# Shaping a nanobody against ManO

Target, ManO, a regulator of the mannose operon from Bacilli: MRTILATNNSEIFYETKGTAYLGVVENGKIILGDAGFEFEYKNPRRGQNIFFTWSSIKSAEVDVSISGKLGQQFSLILDTQAKVRFSSKDSGSILKKVAEYVGKENIVRAPSLLDPFRRAFKK

Starting nanobody: EVQLVESGGGLVQTGDSLRLSCAASGSTSGVLFTAWFRQAPGKQRELVARVFIDGSTNYADFAKVRFTISRDTAKQTVYLQMSSLRPEDTAVYYCAVWALAGWYWGQGTQVTVSS

Folding the sequences together gives this model.
Amino acid sequence: MRTILATNNSEIFYETKGTAYLGVVENGKIILGDAGFEFEYKNPRRGQNIFFTWSSIKSAEVDVSISGKLGQQFSLILDTQAKVRFSSKDSGSILKKVAEYVGKENIVRAPSLLDPFRRAFKK
Amino acid sequence: EVQLVESGGGLVQTGDSLRLSCAASGSTSGVLFTAWFRQAPGKQRELVARVFIDGSTNYADFAKVRFTISRDTAKQTVYLQMSSLRPEDTAVYYCAVWALAGWYWGQGTQVTVSS
């Protein structure tokens, strides 16, 4: 397969619909390839694809429901400490692929809405 | 915490060029992108352009041909080069960063384009 777009991925392993939260809601496509995690805007006139090399991604946080079900929202934490949030119905598949590059130990549960209550309990 | 200071605004004539500067000070840890917004009298603030930490850029449709965003990382400064200015470009231009899931704004600089 041959990649034609002006991206840094030469081979695409997985792609699916997704939403990026970049100060405004941006709909588009999440693309996972040989070189990194990429976001393509649904409307290409919105701008160039956003690309993070696998080495620039330190960890990911995923939302988990109170029943333990994997949520649709997750965040990438970059080596610069920037946090970028995404949503996808295929979050599980996305995070499984991300884990192959950053390590399963670096895919962690995002803090819950109940964290203040849980913290008080532990004290 | 990042602080932003815009400069370079002023009164110019239709067809002129103008370069806006946004100097950042303090910690830029956690910044995902720097953006220019503008707000004309009686209108909503609108995105003009943004530059991400990976160097990629994003422009509003009205800005794609006439405006260029660029970054000088050594000076911690982001520029907006505006050319072929028109009266409808008259607005207060704001610099902003998106960091740690929140906006941090400058005070704005006025650009006025006369006929």
């Amino acid at each position: 397969m041959r990649t034609i777009l002006a991206t840094n991925n030469s081979e695409i392993f997985y792609e699916t619909k997704g939403t990026a939260y970049l100060g405004v809601v941006e709909n588009g496509k999440i693309i996972l390839g040989d070189a990194g995690f990429e976001f393509e805007y649904k409307n290409p006139r919105r701008g160039q694809n956003i690309f993070f090399t696998w080495s620039s991604i330190k960890s990911a946080e995923v939302d988990v429901s109170i029943s333990g079900k994997l949520g649709q929202q997750f965040s990438l934490i970059l080596d610069t400490q920037a946090k970028v949030r995404f949503s996808s119905k295929d979050s599980g598949s996305i995070l499984k692929k991300v884990a192959e590059y950053v390590g399963k130990e670096n895919i962690v549960r995002a803090p819950s809405l109940l964290d203040p209550f849980r913290r008080a309990f532990k004290k | 915490e990042v602080q932003l200071v815009e400069s370079g605004g002023g009164l110019v004539q239709t067809g002129d060029s103008l370069r806006l500067s946004c100097a950042a000070s303090g910690s830029t840890s956690g910044v995902l992108f720097t953006a220019w917004f503008r707000q004309a009298p009686g209108k909503q603030r609108e995105l003009v352009a943004r530059v991400f930490i990976d160097g990629s850029t994003n422009y509003a449709d009205f800005a794609k041909v006439r405006f260029t965003i660029s970054r000088d990382t050594a000076k911690q400064t982001v520029y907006l080069q505006m050319s072929s200015l028109r009266p409808e470009d008259t607005a207060v231009y704001y610099c902003a960063v998106w960091a740690l899931a929140g906006w941090y704004w400058g005070q704005g600089t006025q650009v006025t384009v006369s006929s």

The site on ManO comprises strands and loops around Leu22, Gly23, Glu26 and Tyr41, the stretch from Arg45 to Phe52, and another from Leu78 to Arg85. Numbering is sequential along each chain rather than following an antibody scheme. All structures and outcomes here are computed predictions, untested in the laboratory.

Each candidate carries mutations in the nanobody and is compared with the template, the best design up to that point.

## Around target Thr80 to Val84

In CDR3, Leu100 grazes target Gln81, and Gly102 has no lasting contact. What happens with glycine in place of Leu100 and glutamate in place of Gly102?

Result: Predicted affinity rises, and this candidate becomes the template. Neither new residue holds a target contact, and binder Ser29 loses its hydrogen bond to target Gln81. The contacts do not explain the gain, and neither mutation can be credited alone.

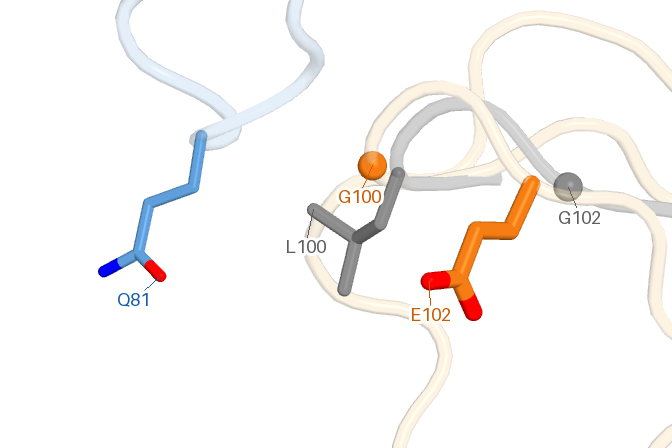
Glycine in place of Leu100 and glutamate in place of Gly102, near target Gln81, with old side chains gray, new ones orange and target residues blue. Here and below, any dashes link polar atoms that lie close in one sampled model; the discussion ignores those that don't recur across predictions.

Leu32 in CDR1 rests against target Val84. How does tyrosine in place of Leu32 fare?

Result: It scores far below the template, with no reliable placement on the target. A rigid ring with a polar tip is probably too much for this hydrophobic spot.

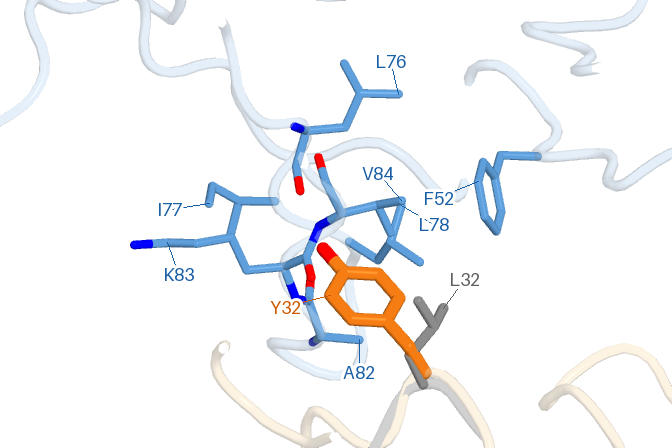
Tyrosine in place of Leu32, laid onto the template's pose, near target Phe52, Leu78, Ala82 and Val84.

Gly30 makes a backbone-to-backbone hydrogen bond with target Thr80. What does phenylalanine in place of Gly30 do?

Result: Predicted binding is essentially unchanged, so the template stays. The ring lies against target Gln81, while the binder's bond to target Thr80 shifts to the Ser29 backbone. Binder Thr57 and Asn58 also gain hydrogen bonds, without net benefit.

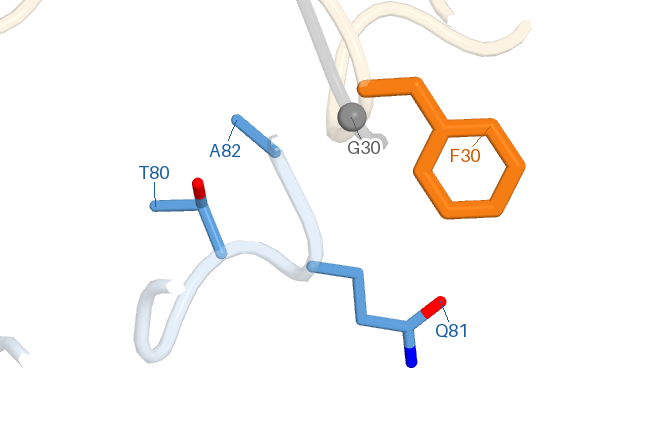
Phenylalanine in place of Gly30, with target Thr80, Gln81 and Ala82.

## Near target Leu22, Gly23 and Lys83

Arg50 in CDR2 forms a salt bridge with target Glu26 and a hydrogen bond to the target's Leu22 backbone, although the like-charged target Arg46 is close. What follows from histidine in place of Arg50?

Result: Predicted affinity falls sharply, and the binding arrangement becomes uncertain. Shorter and mostly neutral, histidine likely cannot replace arginine's reach and charge.

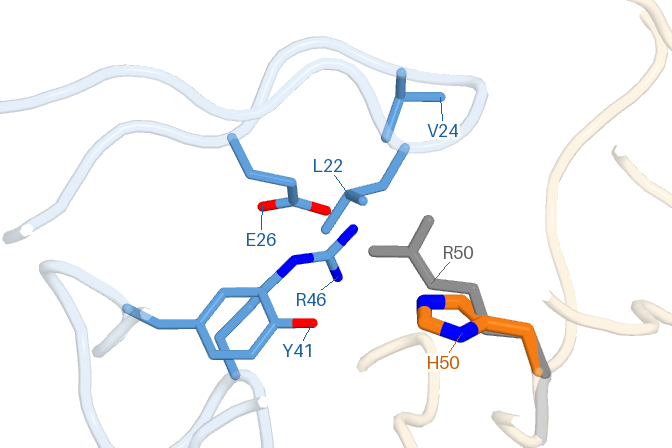
Histidine in place of Arg50, laid onto the template's pose, with target Leu22, Glu26, Tyr41 and Arg46.

Ala101 in CDR3 makes no persistent contact. What about leucine in place of Ala101?

Result: The modelled interaction gets stronger, and the template now carries Leu101. It lies against target Lys83 and Arg85. Both have hydrocarbon stems beneath their charged tips, which leucine can plausibly cover where alanine falls short.

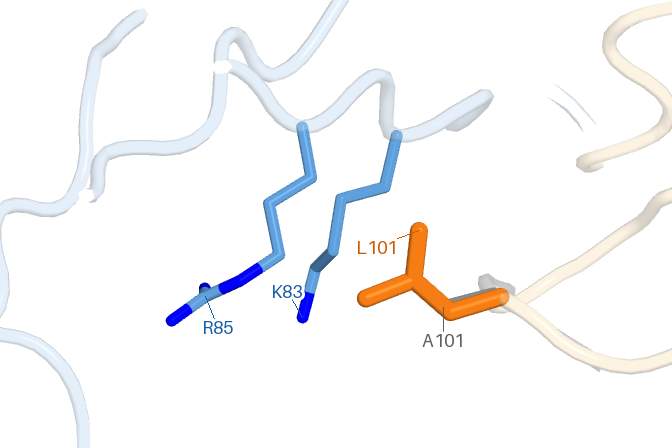
Leucine in place of Ala101, with target Lys83 and Arg85.

Trp98 in CDR3 sits against target Gly23. What is the effect of aspartate in place of Trp98?

Result: Predicted binding is greatly reduced, and no dependable complex emerges. Glycine leaves its backbone open to a flat ring, and a small charged group probably cannot supply that cover.

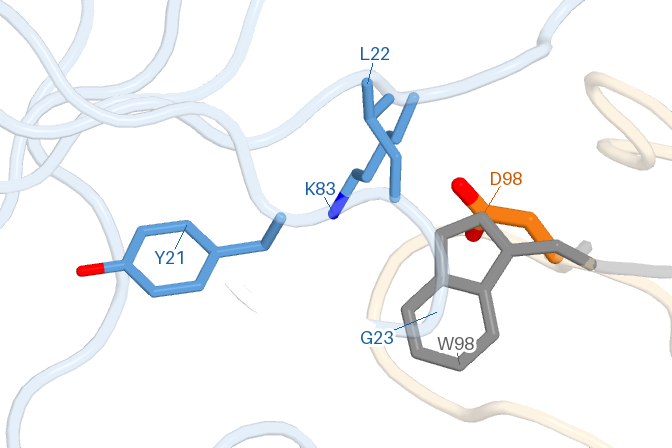
Aspartate in place of Trp98, with target Tyr21, Leu22, Gly23 and Lys83.

Val31 in CDR1 only brushes target Ala82. How does isoleucine in place of Val31 compare?

Result: It scores far below the template. Isoleucine touches target Ala82 just as lightly, but binder Leu101 loses its contacts with target Lys83 and Arg85. Any effect seems indirect, and its cause is unclear.

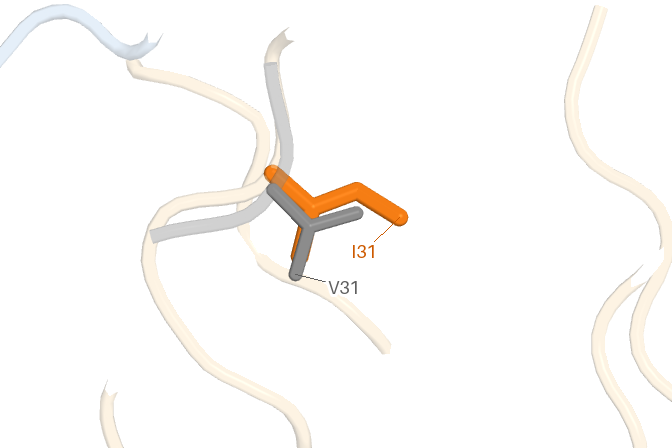
Isoleucine in place of Val31, with no target residue close enough to draw.

## CDR2 and the target's Arg45 to Phe52 stretch

Ile53 lightly contacts target Leu78, Thr80 and Ala82. What happens with phenylalanine in place of Ile53?

Result: Predicted affinity falls. The ring settles against target Phe52 and Leu78, and binder Asn58 gains contact with target Arg46, but binder Thr57 loses a backbone hydrogen bond to target Gln48. The added bulk may nudge CDR2 out of position.

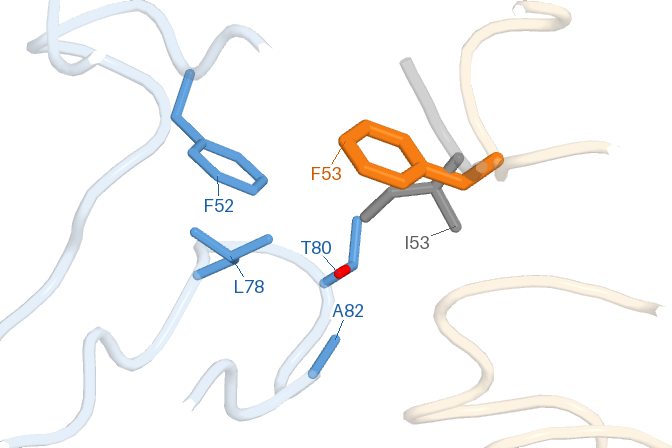
Phenylalanine in place of Ile53, with target Phe52, Leu78, Thr80 and Ala82.

Tyr59 skims target Arg46. What does proline in place of Tyr59 do?

Result: The modelled interaction gets much weaker. Proline grazes target Arg45 and Arg46, while binder Phe52 loses contact with target Leu22 and binder Thr57 loses a backbone bond to target Gln48. Proline restricts the backbone and lacks an amide hydrogen, so it probably distorts this segment.

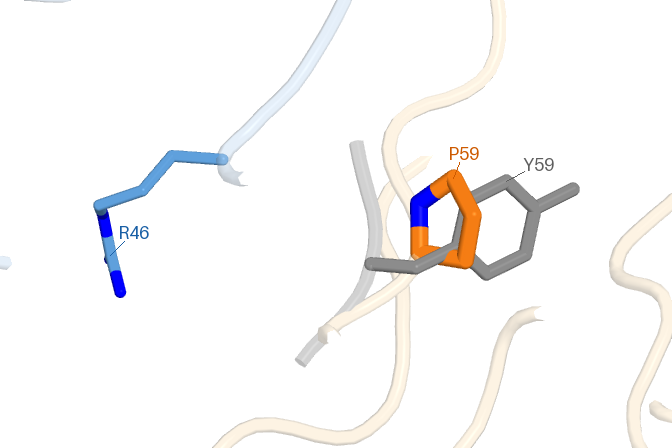
Proline in place of Tyr59, with target Arg46.

Asn58 hydrogen-bonds to target Tyr41, and Trp98 covers target Gly23. How does a candidate fare with serine in place of Asn58 and glycine in place of Trp98?

Result: Predicted binding is reduced. Serine only brushes target Tyr41, Arg46 and Gly47, and glycine holds no contact. Binder Leu47 and Arg50 gain packing against target Val24 and Glu26, respectively. This candidate alone cannot apportion the loss.

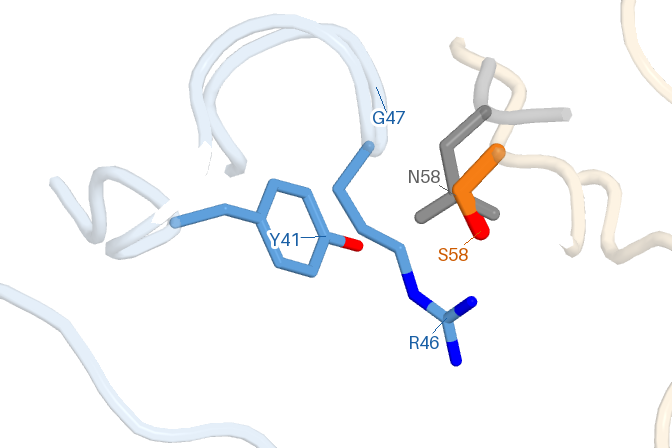
Serine in place of Asn58 in the double mutant, with target Tyr41, Arg46 and Gly47.

What about serine in place of Asn58, the partner of target Tyr41, by itself?

Result: Predicted affinity rises greatly, and Ser58 joins the template. Serine gives up the hydrogen bond and only lightly touches target Tyr41, Arg46 and Gly47. The contacts do not account for this, though a smaller side chain may let the backbones fit together better. The previous candidate's loss can now be traced to removing Trp98.

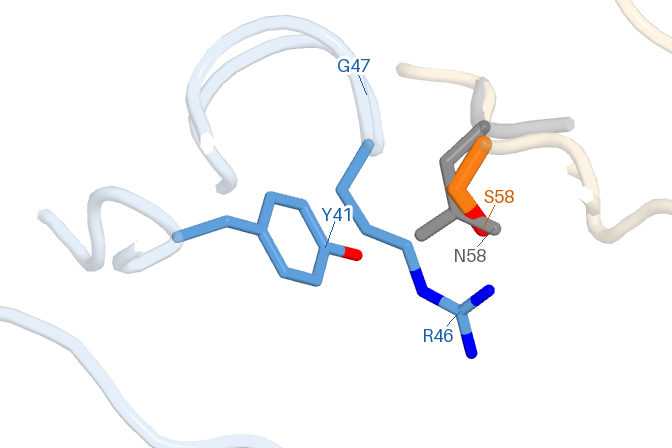
Serine in place of Asn58 alone, with target Tyr41, Arg46 and Gly47.

Gly55 grazes target Gln48, and Ser58 has the light contacts just described. What follows from glutamate in place of Gly55 and aspartate in place of Ser58?

Result: This candidate scores far below the template. Glutamate finds no lasting partner. Aspartate bonds to target Tyr41 and lies against target Arg46, but approaches the negative target Glu26. Binder Asp61 gains a salt bridge with target Arg45, while binder Gly30 and Tyr59 lose their backbone bonds to target Thr80 and Arg46. Repulsion may contribute, but the two mutations are not separated.

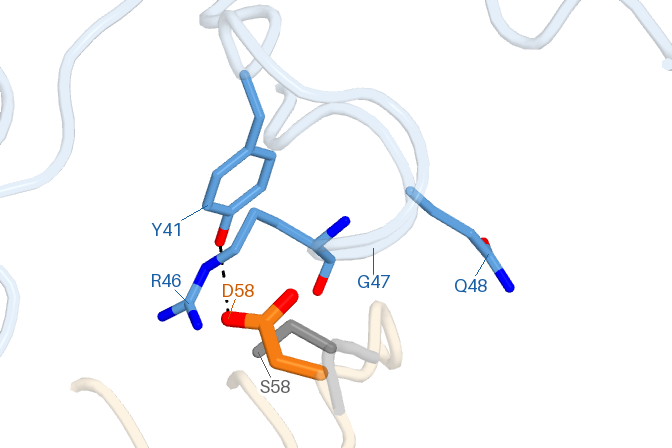
Aspartate in place of Ser58, with target Tyr41, Arg46, Gly47 and Gln48.

## CDR1 and CDR2 at target Leu22, Gln48 and Ala82

Phe33 lies against target Leu22, and Ser56 skims target Gln48, Asn49 and Ile50. What happens with leucine in place of Phe33 and glycine in place of Ser56?

Result: The modelled interaction gets weaker. Leucine still meets target Leu22, and glycine grazes only target Gln48. Binder Ser58 and Trp98 gain contacts, but binder Thr57 loses its backbone bonds to target Gln48, and binder Leu32 leaves target Ala82. A smaller hydrophobe or a looser CDR2 could be responsible.

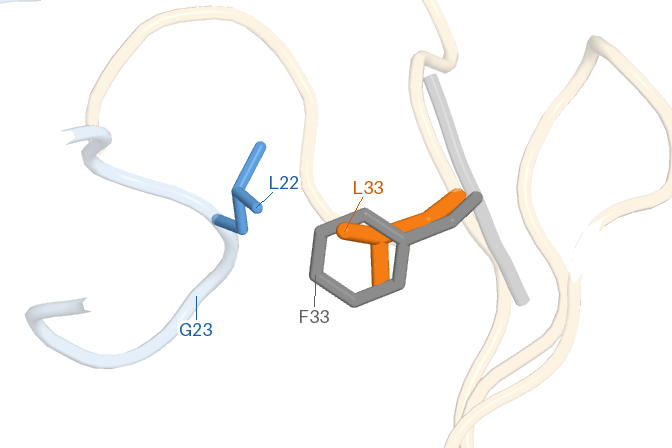
Leucine in place of Phe33, with target Leu22 and Gly23.

How does arginine in place of Phe33, against target Leu22, compare?

Result: Predicted affinity drops steeply, and the nanobody has no trustworthy placement. Burying a charge against leucine is likely costly.

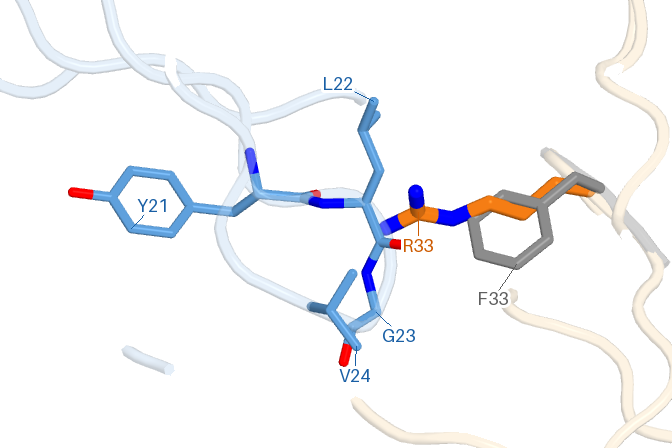
Arginine in place of Phe33, laid onto the template's pose, with target Tyr21, Leu22, Gly23 and Val24.

And tyrosine in place of Phe33, at that same contact?

Result: This mutation is expected to reduce affinity greatly. Tyrosine keeps the packing and hydrogen-bonds to the target's Leu22 backbone, while binder Arg50 loses its own bond there and gains one to target Tyr41. Despite other gains, binder Gly30 and Leu32 let go of target Thr80 and Ala82. The hydroxyl seems to displace existing interactions.

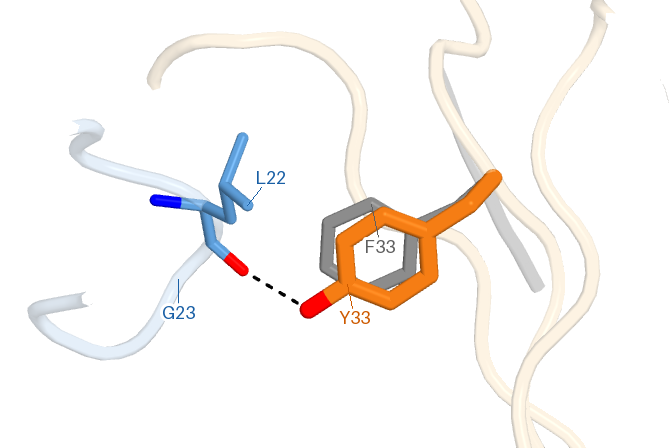
Tyrosine in place of Phe33, with target Leu22 and Gly23.

Val31 still only brushes target Ala82. What does tryptophan in place of Val31 do?

Result: Predicted binding is much reduced. The large ring adds no contact, and binder Leu32 pulls away from target Ala82, suggesting that CDR1 is disturbed.

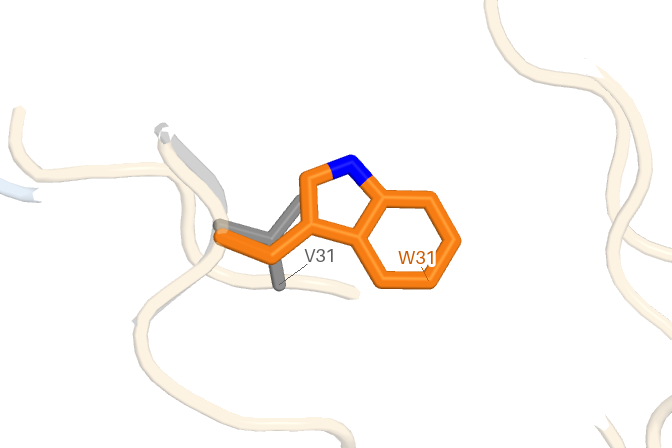
Tryptophan in place of Val31, with no target residue close enough to draw.

Binder Phe52 rests on target Leu22 and Ile50, while Val31 grazes target Ala82. What follows from isoleucine in place of Val31 and aspartate in place of Phe52?

Result: The candidate scores far below the template, and its position on ManO is uncertain. A charge between two hydrophobic side chains is a plausible cause, though both mutations could contribute.

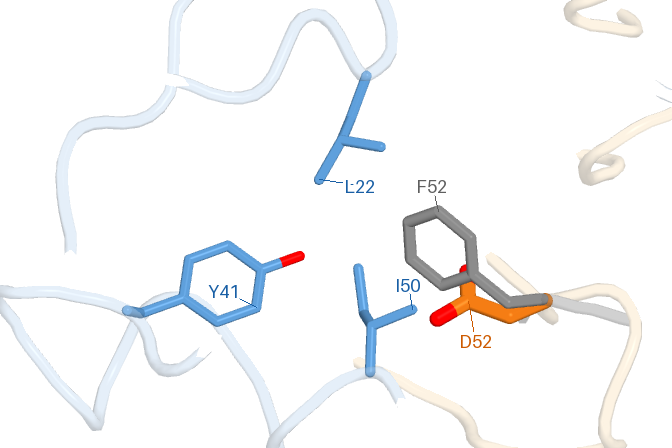
Aspartate in place of binder Phe52, with target Leu22, Tyr41 and Ile50.

How does isoleucine in place of Val31, beside target Ala82, fare alone on the Ser58 template?

Result: Predicted binding is about the same, and the template stays. Isoleucine still grazes target Ala82, and binder Asp54 gains contact with target Phe51. This implicates Asp52 in the preceding loss. Isoleucine scored far lower on the Asn58 template, so its effect may depend on context or reflect uncertainty in the prediction.

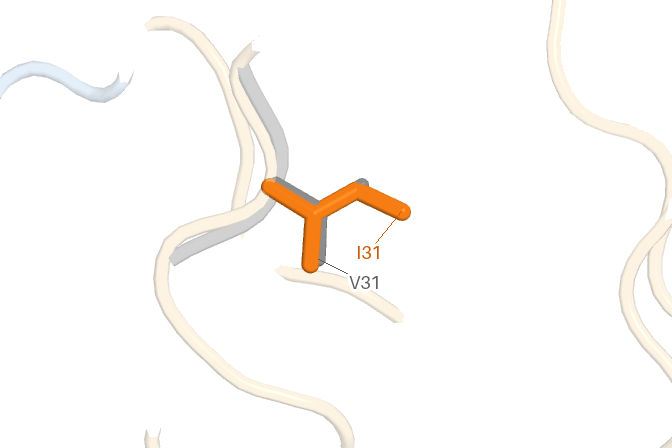
Isoleucine in place of Val31 on the Ser58 template, with no target residue close enough to draw.

Thr57 hydrogen-bonds to target Gln48 through both backbone and side chain. What is the effect of isoleucine in place of Thr57?

Result: Predicted affinity holds roughly level, and the template is retained. The backbone bonds persist without the hydroxyl, suggesting that they matter more.

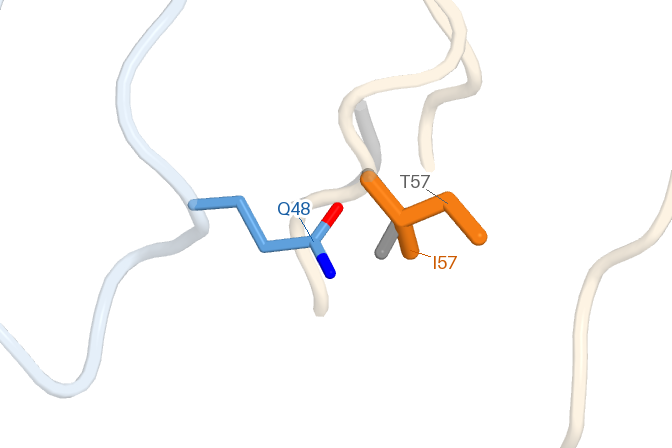
Isoleucine in place of Thr57, with target Gln48.

## The whole interface

The best design carries Ser58, Gly100, Leu101 and Glu102. It scores far above the starting nanobody, and its interface is predicted with confidence.

Final sequence: EVQLVESGGGLVQTGDSLRLSCAASGSTSGVLFTAWFRQAPGKQRELVARVFIDGSTSYADFAKVRFTISRDTAKQTVYLQMSSLRPEDTAVYYCAVWAGLEWYWGQGTQVTVSS

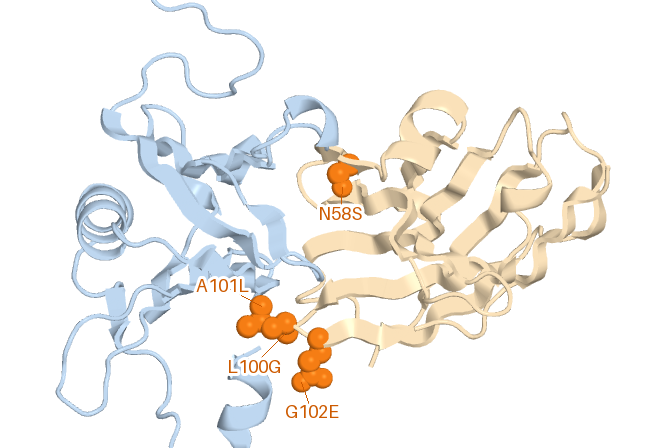
The final complex, with the target pale blue, the binder pale orange and side chains that differ from the start as orange spheres.

The predictions favor nonpolar cover for ManO's hydrophobic surfaces: binder Phe33 and Phe52 at target Leu22, Trp98 over target Gly23, Leu32 against target Phe52, Ala82 and Val84, and Leu101 along target Lys83 and Arg85. They also favor a long, positive side chain at binder position 50, facing target Glu26, and a small, neutral serine at 58. Backbone hydrogen bonds from binder positions 30, 57 and 59 to target Thr80, Gln48 and Arg46 appear worth preserving.

They disfavor charge at binder positions 33, 52 and 98, tyrosine at 32 or 33, large rings at 31 or 53, and proline at 59. An extra contact brings no predicted benefit in these candidates when it comes at the cost of the backbone fit.